# Substitutions in a minibinder against a BrnT family toxin

The target was a BrnT family toxin from the Microgenomates group.

Target sequence: MVDDIVVDVLIVESDRPEHIAKHKITIDEVIQVIENDYVYIEGRGKRWLLIGKTKKGRFLTVIIGERREKNTYGLITSRPARRDERAFYKEFTIKVGGEENDQDKKN

Starting binder sequence: QSDYLNVYRRRKGAPKPEKIEFEIPSELLDKFDWEALSPKSQSDAELDKALEKFDKAMREIFAILRKQLQ

This is the structural model for those sequences.
Amino acid sequence: MVDDIVVDVLIVESDRPEHIAKHKITIDEVIQVIENDYVYIEGRGKRWLLIGKTKKGRFLTVIIGERREKNTYGLITSRPARRDERAFYKEFTIKVGGEENDQDKKN
Amino acid sequence: QSDYLNVYRRRKGAPKPEKIEFEIPSELLDKFDWEALSPKSQSDAELDKALEKFDKAMREIFAILRKQLQ
């Protein structure tokens, strides 16, 4: 079983807000993604790719890297999710999520 | 001066997000040098170049995986 990612701390280097602002993305939007449901991919070298939504429903891809401290990650970048990434998010949340699970709907 | 702008900390008691892993075969992950993406300070030019290669690799990977799901 691959280790589950837990983002308790996100470190943002001083150059990252300007970098992601070129994609019209704010740090607050990145935080919204990591605080809500997302699909993730474990890469190599302790890099992780997350696909999720902001509170307003904007799909973002967020790339983070592990730091030495427990459950601590550094922001690498973020961009709007591509159409294929959005399709994978929707397909996985529909197939694995609760719409086919009567137990979740009863609660 | 500090080299970083903010440190976000998840609030105690906040609901844990639902997280769904999508596994990618190792040979497909090797199409991209993941270490080119640095969580530490990195020039815009270096990061943009790495992202272009990353996006190209991920587009190919998703195309392969989508065919396998059909």

Every structure and binding effect described here came from computational prediction, not from measurement.

1. With N6V and F22Y, the modelled complex seemed about as tightly bound as the starting design, our baseline. On the binder's first strand, position 6 traded a backbone hydrogen bond with target V12 for contact with V9. On the second strand, tyrosine kept an aromatic ring against target F88 and F92, which may explain why it was tolerated. Neither substitution was kept.

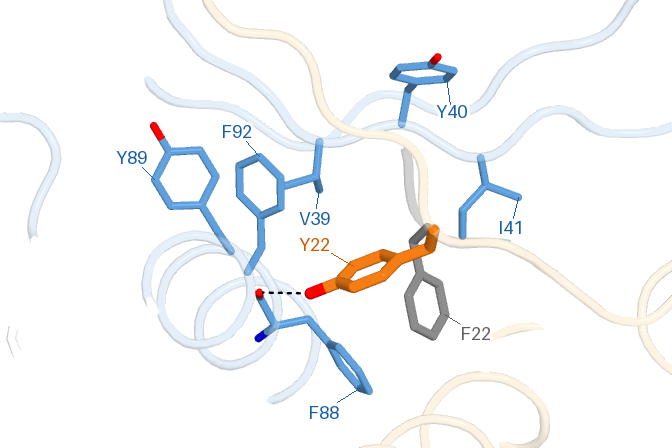
Binder F22Y is shown near target V39, I41, F88 and F92, with the old side chain gray, the new one orange and the target's residues blue. The close-ups each come from a single predicted structure, whose polar contacts are dashed; the discussion ignores those that don't recur across predictions.

2. The Y8H variant was predicted to underperform the baseline, and was dropped. On the first strand, tyrosine had rested against target L10, I31, I34 and E35. Histidine preserved the hydrogen bonds to L10 and E35, but its ring lay only against I31. A smaller, more polar ring probably covered this largely hydrophobic patch less well.

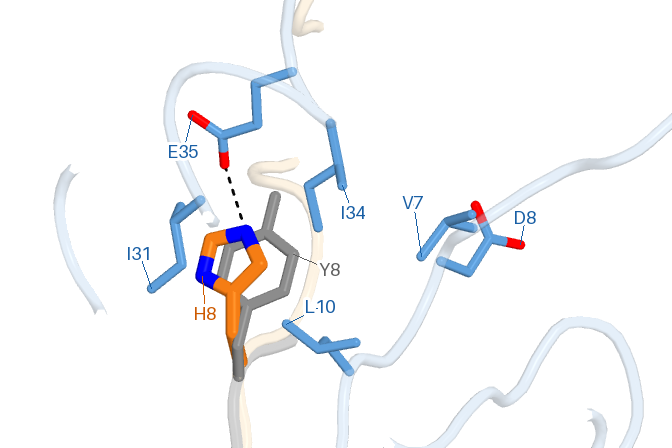
Binder Y8H is shown with target L10, I31, I34 and E35.

3. What L5Y and P39E did, basically, was reduce predicted binding sharply. Binder L5 had made a backbone hydrogen bond from the first strand to target V12, while P39, in a loop, sat against target I76. A charge may have been unwelcome beside that isoleucine, but the variant could not be placed reliably, and neither substitution was tried alone. The baseline stood.

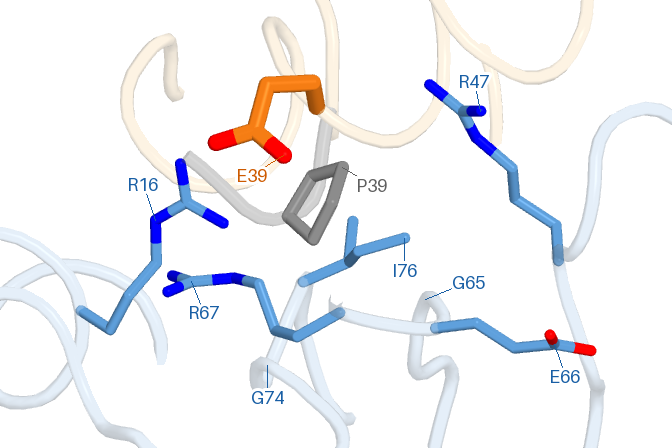
Binder P39E, laid onto the baseline's pose, is shown near target G65, E66, R67 and I76.

4. With D30Q and S38E, the computed complex seemed far more loosely bound, so both were discarded. In the binder's first helix, neutral glutamine still touched target R44 but lost the aspartate's salt bridge. In the loop, position 38 exchanged a backbone hydrogen bond to target R16 for a salt bridge with R47. Binder S26 and W34 also lost backbone hydrogen bonds to target R44 and R47, respectively. The new charge pair apparently could not make up for these losses.

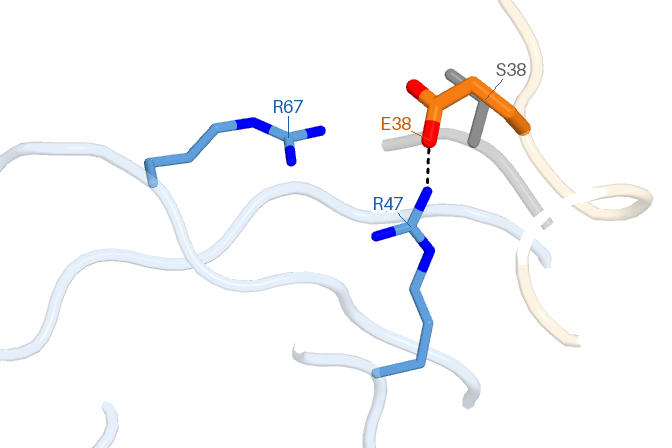
Binder S38E is shown with target R47 and R67.

5. Next came E21Q, K40E and D44S, and the binder was predicted to perform like the baseline. On the second strand, glutamine stayed against target Y40 and removed a negative charge near E42. Loop position 40 kept its hydrogen bond to target R16, which ran through the binder's backbone. In the second helix, serine replaced a salt bridge to target K22 with hydrogen bonds to H19 and K22. None was carried forward.

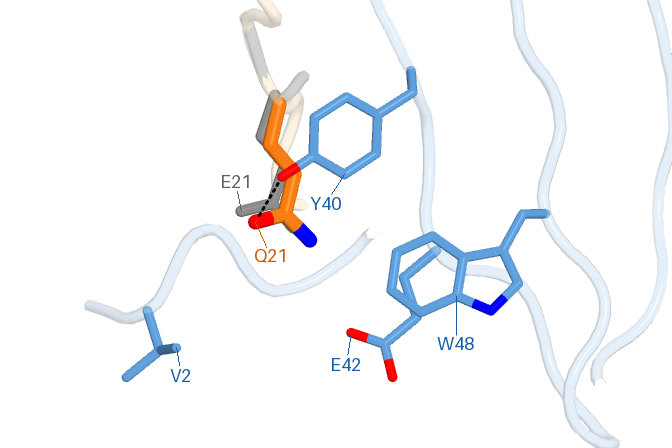
Binder E21Q is shown with target Y40, E42 and W48.

6. D55E essentially left predicted binding as it was, and was not kept. This second-helix aspartate had formed salt bridges with target R79 and R82, whereas the longer glutamate paired only with R82. Retaining an acid beside this basic patch may have been enough.

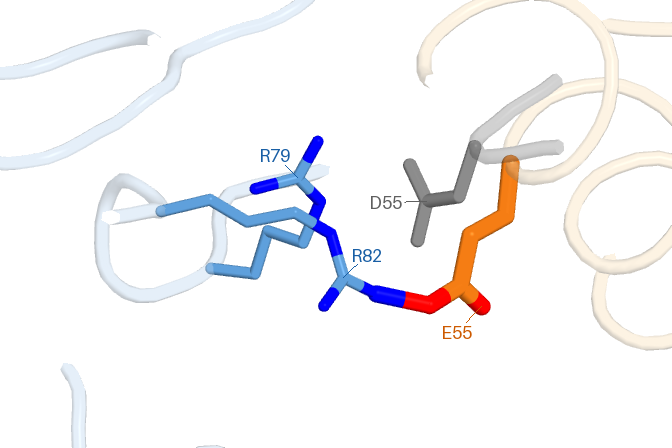
Binder D55E is shown with target R79 and R82.

7. With Y8F and F22K, the modelled complex seemed about as tightly bound, and the baseline stayed. Phenylalanine lost the hydrogen bond to target E35 but lay against V12, I27 and I31. Set beside Y8H, that suggested hydrophobic coverage mattered more than the bond. Lysine at binder position 22 gave up contact with target I41, F88 and F92 and brought a like charge near K95. The contacts did not explain why the pair cost so little.

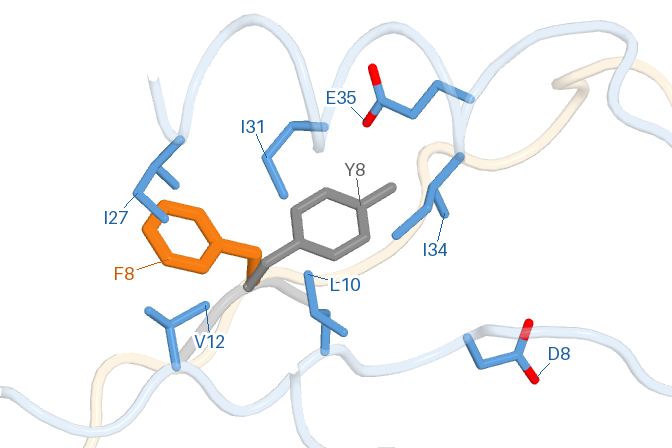
Binder Y8F is shown with target V12, I27, I31 and E35.

8. The L69F variant was predicted to match the baseline. Near the end of the second helix, leucine had only grazed target F88 and E91, while phenylalanine settled against F88 and F92. The added aromatic contact brought no clear benefit, and leucine stayed.

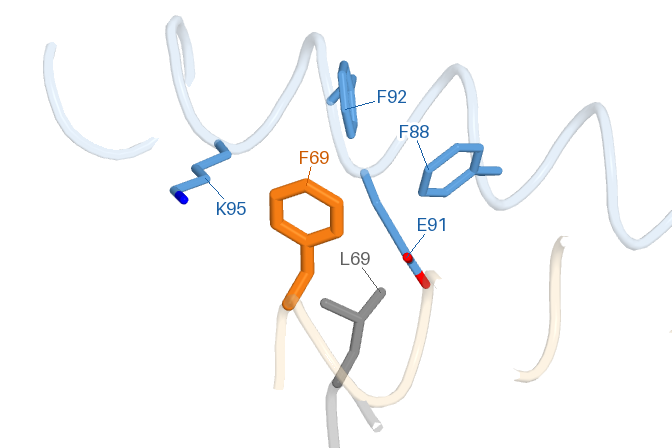
Binder L69F is shown with target F88, E91, F92 and K95.

9. Together, Y4E, E18V and K19V left computed binding about where it was. On the first strand, position 4 lost its contact with target I11. On the second, V18 kept the backbone hydrogen bonds to target D37 and Y38, while V19 lost the salt bridge to target D4 but touched D4, I5, Y38 and Y40. Valine suits strands, which may have offset the losses. The baseline was unchanged.

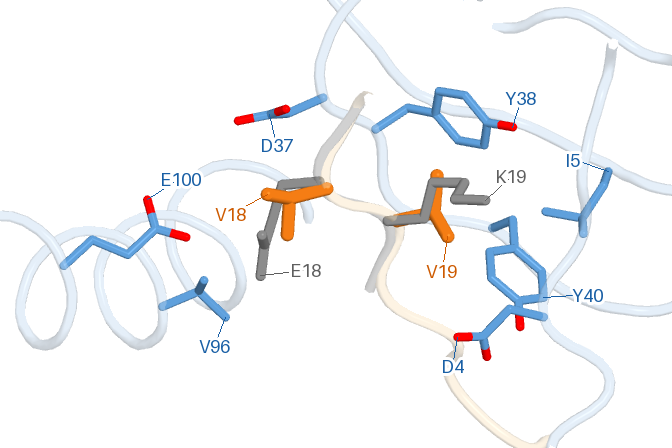
Binder K19V and E18V are shown with target D4, I5, D37, Y38 and Y40.

10. With R9G, the predicted complex seemed more tightly bound, and this variant became the baseline. Neither residue at this first-strand position made much contact: arginine brushed target D8 and V9, and glycine brushed Y38, V39 and F92. But the pose shifted. Binder Y8 left target L10, I31 and I34, binder L5 and V7 met target I41, and V7 also reached F88. Removing a long, charged side chain may have let the strand settle on this other hydrophobic surface.

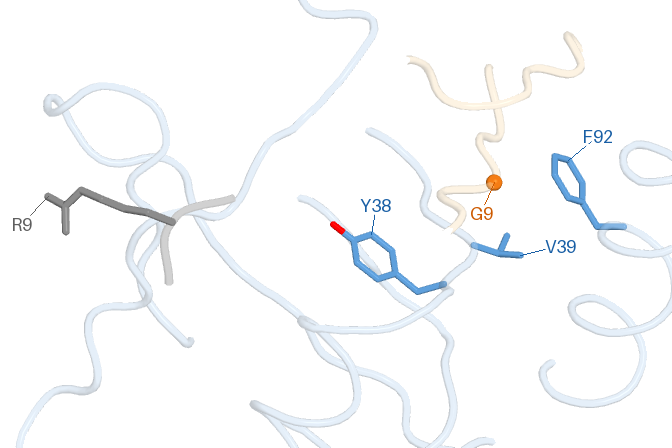
Binder R9G is shown near target Y38, V39 and F92, with the old binder laid onto the new pose.

11. Carrying K19H and F62W, the binder was expected to perform like the new baseline. Position 19 was now peripheral, and histidine found no lasting contact there. In the second helix, tryptophan kept the phenylalanine's contacts with target I51, E85 and F88, lost I41, and added L49, D84 and a hydrogen bond to E85. The site seemed to accept either aromatic ring, and neither substitution was kept.

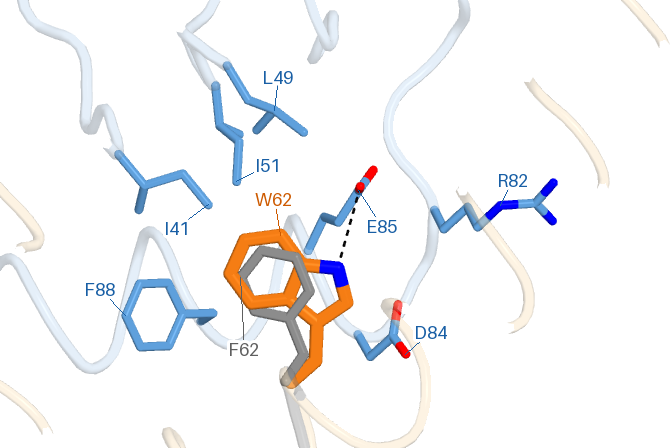
Binder F62W is shown with target L49, I51, D84, E85 and F88.

12. R11Q made little difference to predicted binding and was set aside. In the loop after the first strand, arginine had only skimmed target D37, and glutamine was similarly loose beside D37, T93 and G97. The positive charge seemed to contribute little.

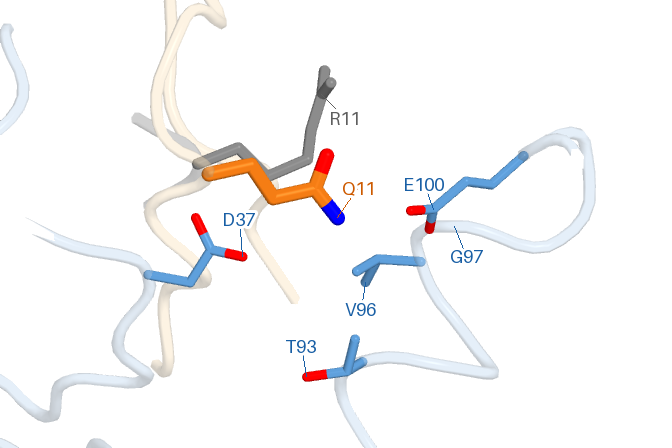
Binder R11Q is shown with target D37, T93 and G97.

13. With F22I, the modelled complex seemed far more loosely bound, so phenylalanine stayed. Its ring had lain against target F88 and F92, whereas the shorter, branched isoleucine held no stable contact. Neighbouring binder I20 also lost touch with target K95. Lysine had been tolerated here, but alongside Y8F and before the pose shifted, so the need for a ring may have been specific to the new arrangement.

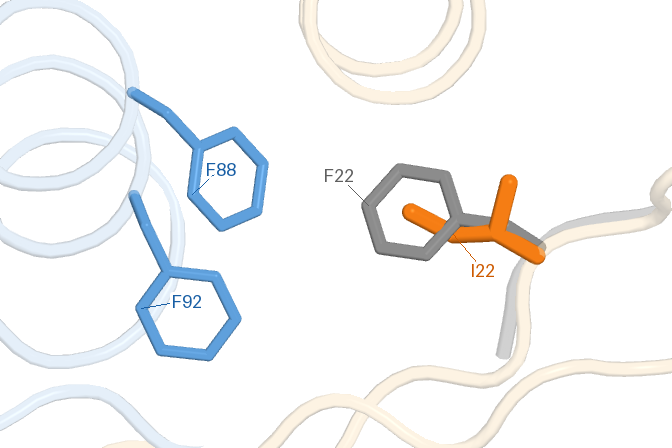
Binder F22I is shown with target F88 and F92.

14. The variant with D3E and E18S was predicted to outperform the baseline, and replaced it. Early in the first strand, aspartate had lacked a steady partner, while the longer glutamate formed a salt bridge with target R44. Serine at position 18 preserved contact with target V96. The salt bridge was a plausible reason for the gain, although neither substitution was tested alone.

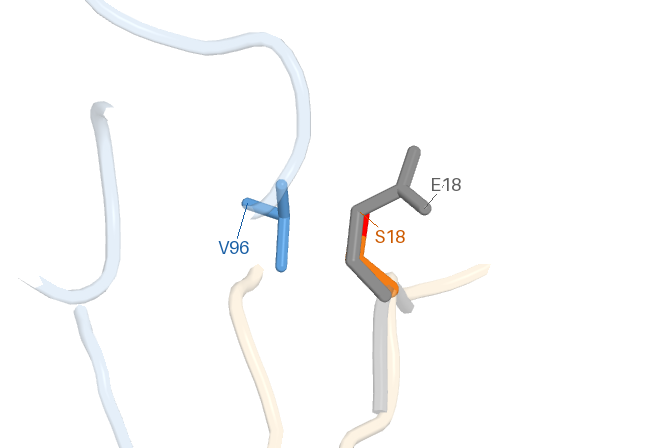
Binder E18S is shown with target V96.

15. What R11K, F32A and L65M did was boost predicted binding, and all three entered the baseline. Position 11 lost a contact with target G98, loop position 32 had no steady partner before or after, and methionine in the second helix kept the leucine's contact with target F88. Elsewhere, binder Y8 gained a hydrogen bond to target E42, and binder W34 gained contact with target I41 and W48, though other contacts were lost. The benefit may have been indirect, and could not be assigned to one substitution.

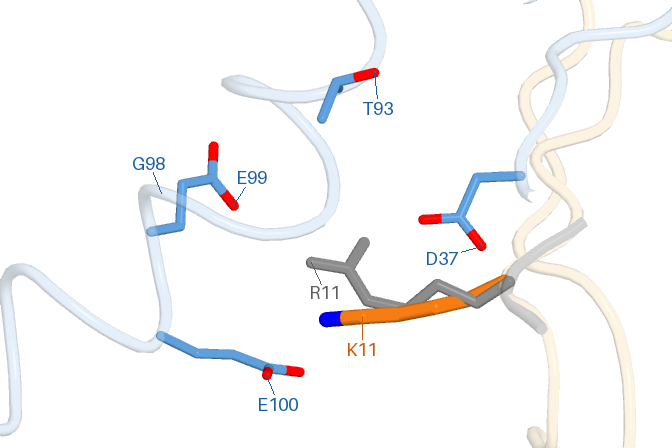
Binder R11K is shown with target D37, T93 and G98.

16. With K40E, the computed complex seemed just about as tightly bound, and lysine stayed. Either loop residue touched target R67 and made a backbone hydrogen bond to R16. As in variant 5, the charge reversal was tolerated, probably because that bond did not depend on the side chain.

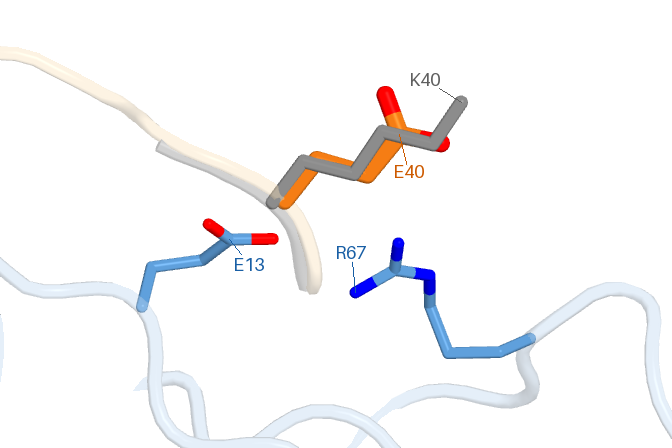
Binder K40E is shown with target E13 and R67.

The best design overall was variant 15, which carried D3E, R9G, R11K, E18S, F32A and L65M and was predicted to bind far better than the start.

Final binder sequence: QSEYLNVYGRKKGAPKPSKIEFEIPSELLDKADWEALSPKSQSDAELDKALEKFDKAMREIFAIMRKQLQ

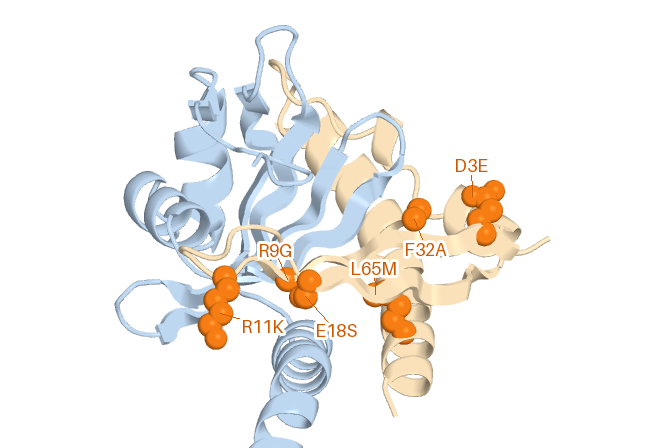
The whole final complex is shown with the target pale blue, the binder pale orange and the side chains that differ from the start as orange spheres.

So what did this target want from a binder? The predictions favored hydrophobic coverage of target I41, F88 and F92, supplied by binder L5, V7, I20 and F22 on the strands and F62, M65 and L69 on the second helix. Glycine was favored over arginine at position 9, and aromatic rings suited positions 22 and 62. Binder Y8 paired with the backbone of target Y40, while binder W34 and L37 combined hydrophobic contact with backbone hydrogen bonds to target R47.

Around that core, the favored design set acids against the target's basic residues: binder E3 and D30 against R44, D44 against K22, and D55 against R79 and R82. Charge seemed to matter little at binder positions 11 and 40. The predictions argued against isoleucine at 22 in the later pose and, in the earlier one, against histidine at 8 and the pairs L5Y with P39E and D30Q with S38E.